# An antibody Fv against a DUF977 family protein

The surface covered by the binder is largely helical, with neighbouring loops and a single strand residue at its edge. It belongs to a DUF977 family protein from Pseudomonadota, and the sequence used may be one domain of it. All structures and binding outcomes here are computed predictions, and none comes from an assay.

Target sequence: MPQAYYLALRQTQGSIRTETPDWQPWLIFFLRALAEQVRRLNRKVEREKLVLAALSQLSLQIVEFAREHGRITMGEAIRLTGGSRNTLKQHFRVLVEQGHLSRHGSGRGAWYEMR

Starting Fv: VH: EVQLQQSGPELVKPGASVKMSCKASGYTLSDGLLHWVKQKPGQGLEWIGYIDTSDGQIKYNEKFKGKATLTSDKSSSTAYMELSSLTSEDSAVYYCARNDRGFYWGQGTLVTVSA VL: DIVMTQSPATLSVTPGDRVSLSCRASQSIFYYLHWYRQKSHESPRLLIKYISTLASGIPSRFSGSGSGSDFTLSINSVEPEDVGVYYCQNNLPAPVTFGSGTKLEIK

In silico complex, binder last:
């Protein structure tokens, strides 16, 4: 009788102590997962603000196109921006060095992938 | 795994020139810029310049224009730096490094300039 | 050129201490900041990229924080293997600049 009473009391106290005792561990897990997703999103938003502040207008056009389409070629960049090949090569070099794009292929077959 | 293998130590006299190498394995040199960095004994890191082996573009730190000459050979995946008119101020370890969202360094080449 | 200023120049600690290393840029470098450790007679090794992201294989006792022009590398509990010189790096395109370094020693 005493052991069964203590077990029933602990189960009842756990149930009464939380308005939804069968759900409390699940709710805590869900709230932790949500909080982590909020932190991840906030880090992404803050990084986007820094990219906008760091990049020139031409570089931003290139990065936005690559973000939308996954990649960009020199030909697409010329059509997109109207910039000269030499000017755009400098922008691509900077974007690769800063880690925004990765360069693939060589010569006329070169293309840039969003990182 | 990508590694940069640099040429061995050099003991040279003042006024001479030295040419050192940096060979890549596990990637092509055209994936990004290859950087060169000087470190005098017991001192900090000083950027010399880069070479973009995809198109031969070179950028020097103004402090090293006329002192350092960067070249590369795509067929052997090897980059070179030549130091001219050596003085005791040129005694240092010279690193090559590739930038892939941070610098990945070769083991360094020790240059000792001694009369 | 963007000047990177590190402090302190030398830091002598006991294993288990928590330490913080400061790096300041002369103008904003946004989040383009990396940290390296150089052990005696070795090449620099990438520790932290983009202020706060640990490089592959780096123990979780290392962390980075800051923004814009004021950055900190922290070691939660220093181990004897952490002896070396720590450099911050401005990774805006050319010229690349490094801080003067912070030497970490064990008492």
């Amino acid at each position: 009788m005493p052991q069964a009473y203590y077990l029933a009391l602990r189960q009842t106290q756990g149930s009464i102590r939380t308005e939804t005792p069968d759900w409390q561990p699940w709710l805590i897990f869900f709230l932790r997962a949500l909080a982590e997703q909020v932190r991840r999103l906030n880090r992404k938003v803050e990084r986007e603000k820094l990219v906008l502040a760091a990049l020139s207008q031409l570089s931003l056009q290139i990065v936005e196109f690559a973000r939308e389409h996954g990649r960009i070629t020199m030909g697409e960049a010329i059509r997109l921006t109207g910039g000269s090949r030499n000017t755009l090569k400098q922008h691509f070099r900077v974007l690769v060095e800063q880690g925004h794009l990765s360069r693939h292929g060589s010569g006329r077959g070169a293309w840039y992938e969003m990182r | 795994e990508v590694q940069l293998q640099q040429s061995g130590p050099e003991l040279v006299k003042p006024g001479a020139s030295v040419k050192m190498s940096c060979k890549a394995s596990g990637y092509t040199l055209s994936d990004g810029l290859l950087h060169w960095v000087k470190q005098k004994p017991g001192q900090g890191l000083e950027w010399i310049g880069y070479i973009d082996t995809s198109d031969g573009q070179i950028k020097y730190n103004e402090k090293f224009k006329g002192k350092a000459t960067l070249t590369s050979d795509k067929s052997s995946s090897t980059a070179y730096m030549e130091l001219s008119s050596l003085t005791s101020e040129d005694s240092a370890v010279y690193y090559c490094a590739r930038n892939d969202r941070g610098f990945y360094w070769g083991q360094g080449t020790l240059v000792t300039v001694s009369a | 050129d963007i000047v990177m200023t590190q402090s302190p120049a030398t830091l002598s600690v006991t294993p288990g201490d928590r330490v913080s290393l400061s790096c300041r840029a002369s103008q904003s470098i946004f989040y383009y900041l990396h940290w390296y450790r150089q052990k005696s007679h070795e090449s620099p090794r990438l520790l932290i990229k983009y202020i706060s992201t640990l490089a592959s294989g780096i123990p979780s006792r290392f962390s980075g924080s800051g923004s814009g022009s004021d950055f900190t590398l922290s070691i939660n509990s220093v181990e004897p293997e952490d002896v070396g010189v720590y450099y911050c790096q401005n990774n805006l395109p050319a010229p690349v600049t490094f801080g003067s370094g912070t030497k970490l020693e064990i008492k």

Binder residues are labelled HC (heavy chain) or LC (light chain) and numbered sequentially along each chain, not by an antibody scheme. Unlabelled residues are the target's. In the starting model, the heavy chain meets a charged patch comprising K89, R93, E97, R103 and R115, while the light chain covers A53, A54, V94, Q98 and H100. Each design is made from the best design so far and compared with it.

## The light-chain loops and the helical face

If the binder takes on LC Y31N, its engagement with the target will likely be severely impaired. The CDR-L1 tyrosine only grazes L50 and H100, yet with asparagine the binder cannot be placed reliably. Such light contacts do not explain the loss, though the ring may help shape the loop.

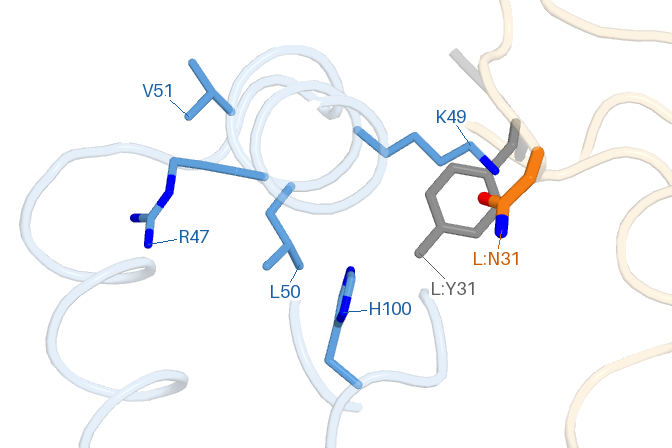
LC Y31N near R47, L50, V51 and H100, with the old side chain in gray, the new one in orange and target residues in blue. Only one of the repeated predictions is pictured each time, with dashes for its possible hydrogen bonds; the text goes by what most predictions agree on, which may be fewer bonds.

What HC D31E, HC R101K, LC Y32R and LC Y50F together produce is much weaker predicted binding, with no dependable pose. Beforehand, HC D31 brushes V96 and R103, and HC R101 lies against R115. LC Y32 packs against Q98 and H100 and hydrogen-bonds to the latter, while LC Y50 bonds to the Q98 backbone. Both tyrosines lose their phenolic hydroxyl, a plausible cost, although no single mutation can be blamed.

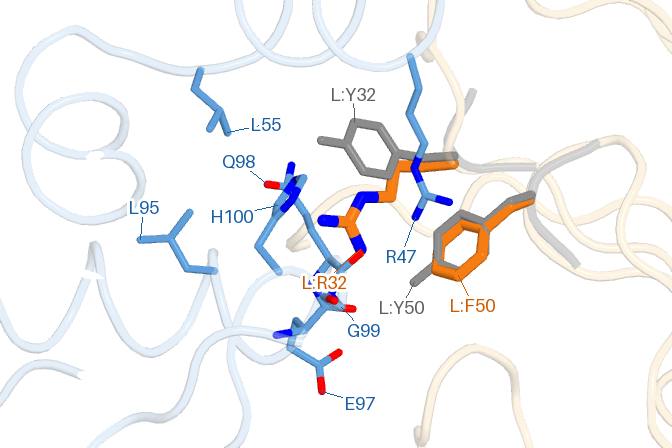
LC Y32R and LC Y50F overlaid on the earlier pose, near R47, Q98, G99 and H100.

For HC Q57Y, LC F30Y, LC L92A and LC V96T, the prediction is a probable improvement in binding. In CDR-H2, HC Y57 keeps the glutamine's contact with R93 and adds Q90. In CDR-L1, LC Y30 extends the phenylalanine's footprint from A53 and A54 to L50. Tyrosine may suit both sites because its ring can cover aliphatic surface while its hydroxyl tolerates water. In CDR-L3, LC A92 skims Q98 as the leucine did, and LC position 96 still has no steady contact.

The credit cannot be divided, and all four mutations are carried forward. In this model the unchanged LC Y31 also rests against R47, L50 and V51, and LC Y32 reaches A54.

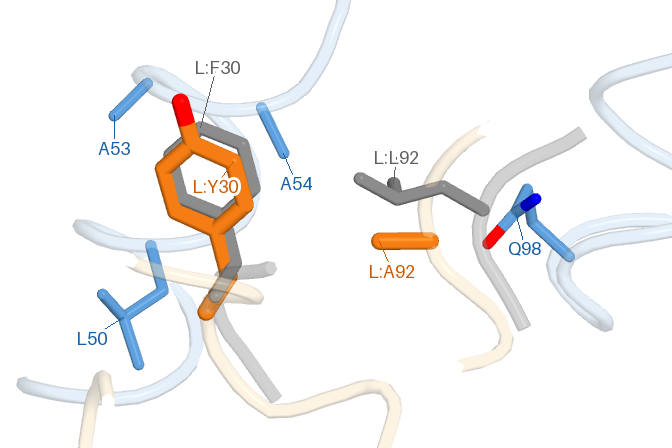
LC F30Y and LC L92A with L50, A53, A54 and Q98.

## The R93 patch and the Q98 edge

What HC D55Y, HC Y57V, HC D100L and LC I51F do, in the prediction, is sharply reduce binding. The design gives up the salt bridges from HC D55 to R93 and from HC D100 to R115, along with the ring covering Q90 and R93. LC I51 has no steady contact to lose. No reliable pose emerges, perhaps because neutral side chains cannot replace carboxylates opposite arginines.

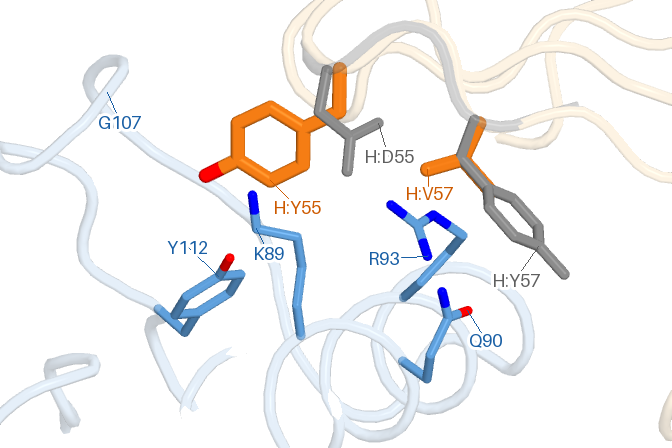
HC D55Y and HC Y57V overlaid on the earlier pose, near K89, Q90 and R93.

Under HC G32S, HC L33F, LC Y31I and LC Y32W, the modelled interface becomes much weaker. HC F33 adds V96 and R103 to the leucine's contacts with R93 and E97, but HC S32 loses the glycine's faint touch on R103. LC I31 merely brushes L50 and A54, and LC W32 retains A54 while losing Q98 and H100.

Elsewhere, HC Y50 leaves R93, HC R101 leaves R115, and HC N99 loses its hydrogen bond to the E97 backbone. The larger rings may disturb the fit, so that extra packing at one position accompanies losses across the site.

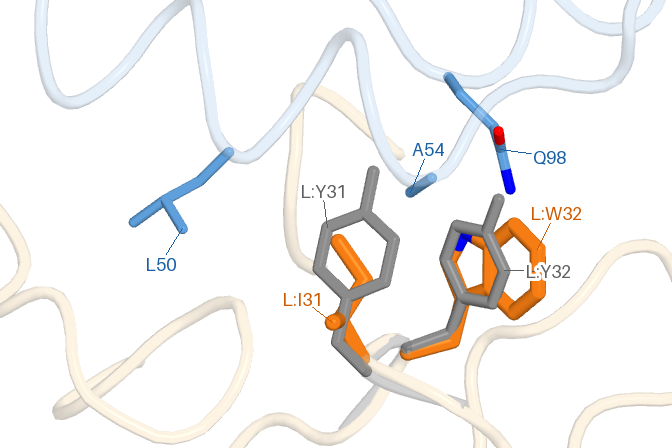
LC Y32W and LC Y31I with L50, A54 and Q98, the old binder overlaid on the new pose.

A binder with LC Y50T is predicted to be a far weaker hit than the best design so far. The CDR-L2 tyrosine hydrogen-bonds to the Q98 backbone, whereas threonine makes no lasting contact, and LC Y32 also loses its packing against H100. Threonine still has a hydroxyl, so the position probably needs the reach of the ring as well.

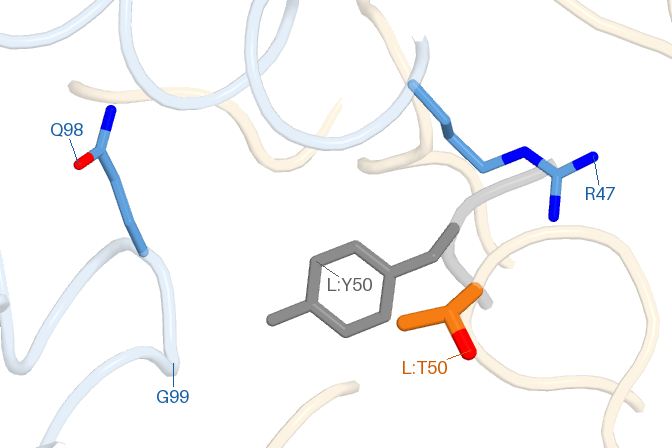
LC Y50T with R47, Q98 and G99.

If the binder takes on HC L33F, HC D55N, HC D100E and LC Y31D, its engagement will likely be greatly impaired, and its placement becomes uncertain. The mutations enlarge the side chain against R93 and E97, neutralise a partner of R93, and lengthen the partner of R115. They also put a charge where LC Y31 meets R47 and the nonpolar L50 and V51. Any could contribute, though a loss again accompanies removal of that tyrosine.

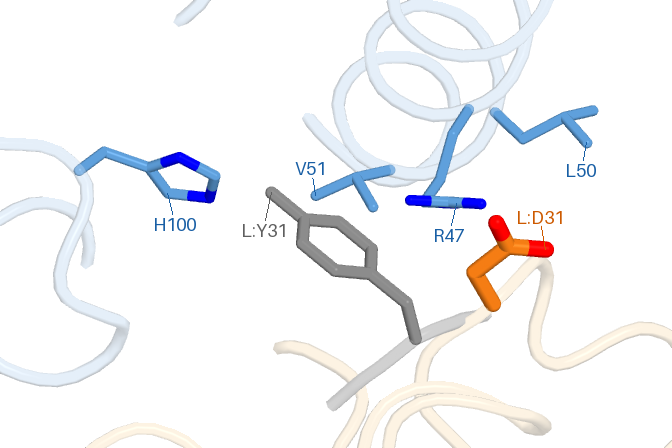
LC Y31D with R47, L50, V51 and H100.

What HC Y50V, HC D52N, LC Y50N and LC S52G produce is far weaker computed binding, without a trustworthy pose. HC D52 forms salt bridges with R93 and R103, which asparagine cannot do despite its similar shape. The ring of HC Y50 against R93 is removed, as is the LC Y50 side chain that reaches Q98, while LC S52 has no steady target contact. Stripping R93 of both charge pairing and aromatic cover may contribute, but shortening LC Y50 is already costly alone.

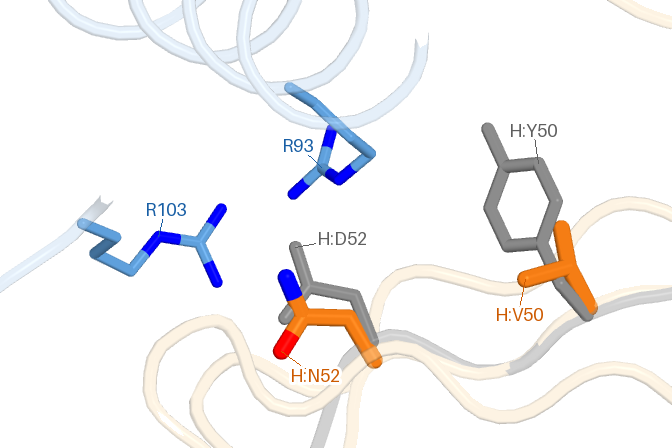
HC D52N and HC Y50V overlaid on the earlier pose, with R93 and R103.

## E97 and the surrounding loops

For HC N99I, the prediction is a probable and large impairment of binding. This CDR-H3 asparagine sits against E97 and hydrogen-bonds to both its side chain and its backbone. Isoleucine holds no steady contact, and the binder adopts a different pose. The amide therefore appears to anchor the Fv in a way that a branched hydrocarbon cannot.

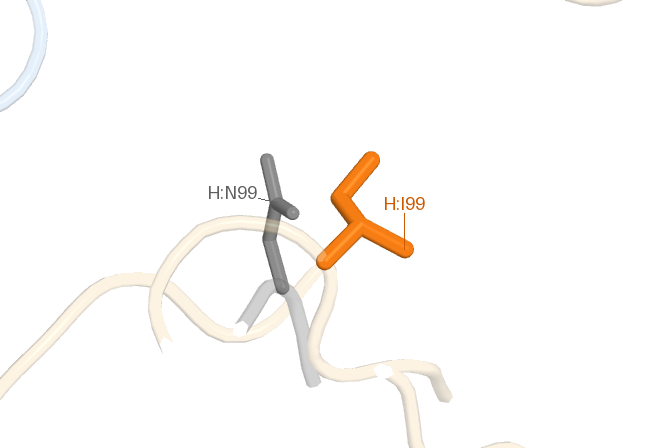
HC N99I with the old binder overlaid on the new pose and no target residues drawn.

What HC R101K, LC Y30L, LC Y32F and LC A92Y do is greatly reduce predicted binding, leaving no credible pose. HC R101 packs against R115 despite their like charges and here bonds to the G99 backbone, an arrangement lysine may not reproduce. LC L30 lacks the ring that covers L50, A53 and A54, and LC F32 has no hydroxyl to offer H100. LC Y92 adds bulk beside Q98. These possible costs cannot be separated.

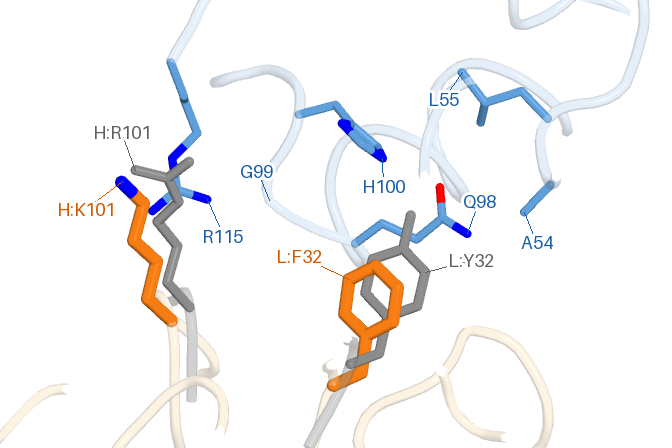
LC Y32F and HC R101K near A54, Q98, H100 and R115.

Under HC Y57P, the interface is expected to become much weaker, and the binder has no well-defined position. Proline removes the ring lying against Q90 and R93 and constrains the CDR-H2 backbone. Since the starting design docks with glutamine here, distortion of the loop may matter as much as the lost ring.

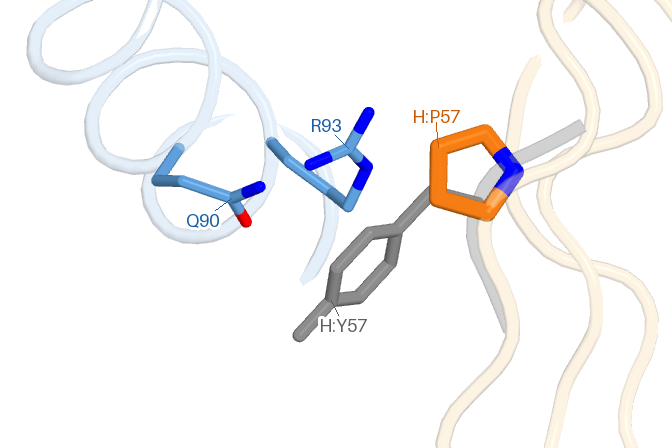
HC Y57P overlaid on the earlier pose, with Q90 and R93.

A binder with HC G32N is predicted to be a stronger hit than the best design so far. The CDR-H1 glycine lightly touches R103, and the asparagine just as lightly touches V96, so the contacts do not account for the gain. Asparagine may steady the loop, although serine here was part of a much poorer combination. HC G32N is carried forward.

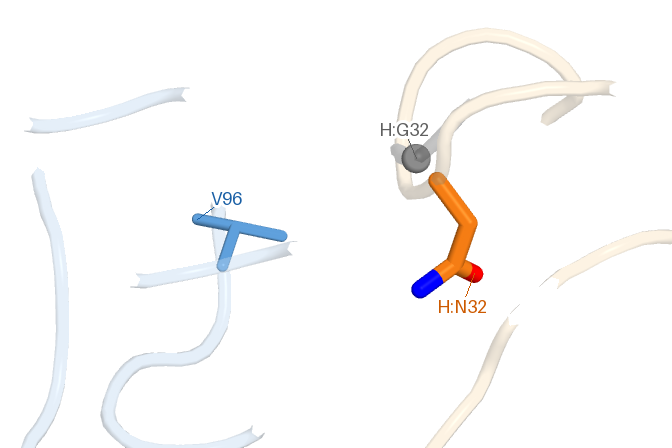
HC G32N beside V96.

## The rim at R103, H100 and R115

If the binder takes on HC S30G, HC D31S, LC Y32H and LC P93T, its engagement will likely be badly impaired, with no convincing pose. HC S30 makes a backbone hydrogen bond to R103, which glycine could keep, though in a more flexible loop. HC D31 only grazes V96 and R103. LC P93 rests on Q98, and histidine is shorter than the LC Y32 that spans A54, Q98 and H100. Looser loops and reduced reach are both plausible causes.

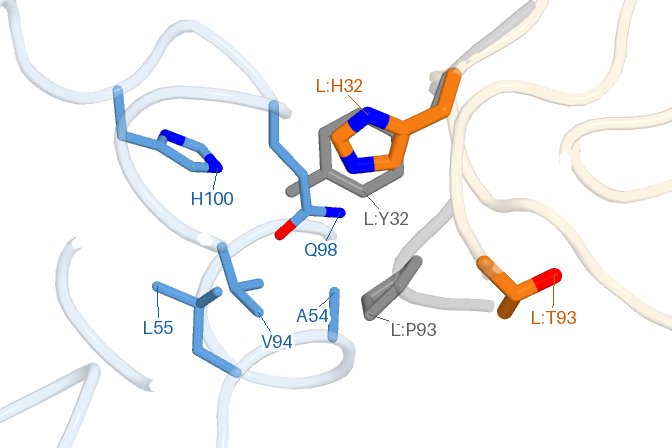
LC Y32H and LC P93T overlaid on the earlier pose, near A54, V94, Q98 and H100.

What HC D100G produces is much weaker predicted binding. The CDR-H3 salt bridge to R115 gives way to faint contacts with G99 and R115, and the pose shifts. HC D31 now pairs with R115, HC Y50 bonds to E97, and HC L33 moves from R93 to V96. Meanwhile, the hydrogen bonds from HC S30 to R103 and from HC H35 to E97 disappear. The substitute salt bridge does not rescue the design, suggesting that HC D100 helps set the whole binder's alignment.

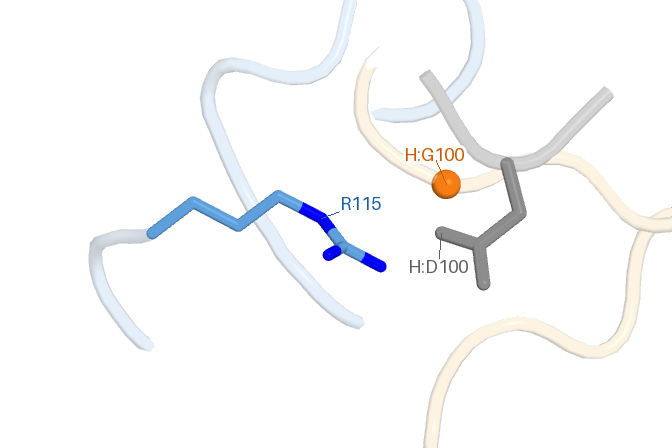
HC D100G with R115.

For HC N99R, HC D100N, LC Y50R and LC N91V, the computed outcome is a probable severe impairment, with no reliable placement. Arginine could in principle pair with E97, but it may be too large for the space HC N99 occupies. LC V91 lacks the amide with which LC N91 can bond to the E97 backbone, and HC N100 cannot form the R115 salt bridge. LC R50 replaces the tyrosine bonded to R47 and Q98, bringing a like charge near R47. Individual contributions remain unresolved.

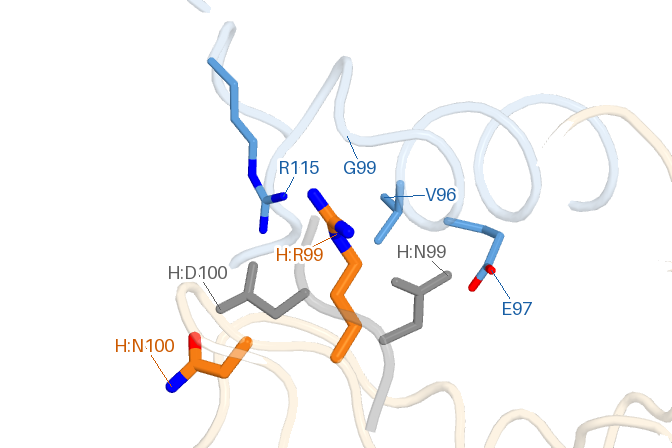
HC N99R and HC D100N with V96, E97, G99 and R115.

## The interface as a whole

The best design overall carries HC G32N, HC Q57Y, LC F30Y, LC L92A and LC V96T. It is predicted to bind far better than the starting Fv, with moderate confidence in the modelled interface.

Final Fv: VH: EVQLQQSGPELVKPGASVKMSCKASGYTLSDNLLHWVKQKPGQGLEWIGYIDTSDGYIKYNEKFKGKATLTSDKSSSTAYMELSSLTSEDSAVYYCARNDRGFYWGQGTLVTVSA VL: DIVMTQSPATLSVTPGDRVSLSCRASQSIYYYLHWYRQKSHESPRLLIKYISTLASGIPSRFSGSGSGSDFTLSINSVEPEDVGVYYCQNNAPAPTTFGSGTKLEIK

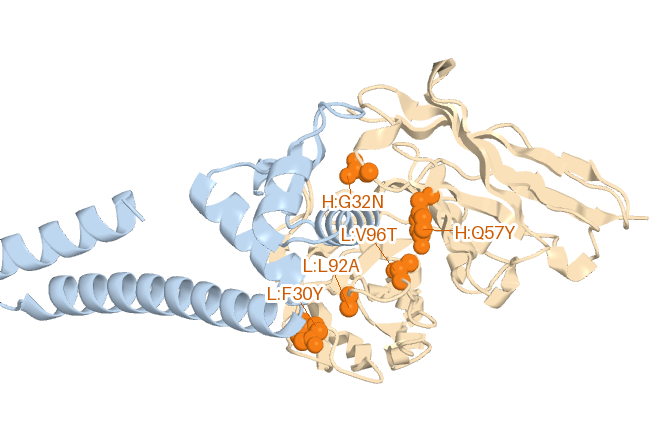
The final complex, with the target in pale blue, the binder in pale orange and side chains that differ from the start as orange spheres.

The predictions favor polar partners around E97, namely HC N99, HC H35 and LC N91, and aspartates facing the arginines: HC D52 and HC D55 at R93 (HC D52 also at R103), and HC D100 at R115. They favor tyrosines at HC 50 and HC 57 over R93, at LC 30 and LC 31 along the helix from R47 to A54, and at LC 32 and LC 50 beside Q98 and H100. Asparagine is preferred to glycine at HC 32, for reasons that remain unclear.

Single mutations give the clearest warnings, against shortening LC Y31 or LC Y50, making HC N99 hydrophobic, removing the HC D100 side chain, or placing proline at HC 57. Replacing LC Y32, neutralising the CDR-H2 aspartates and enlarging HC L33 also appear unfavorable, but that evidence comes only from combined mutations.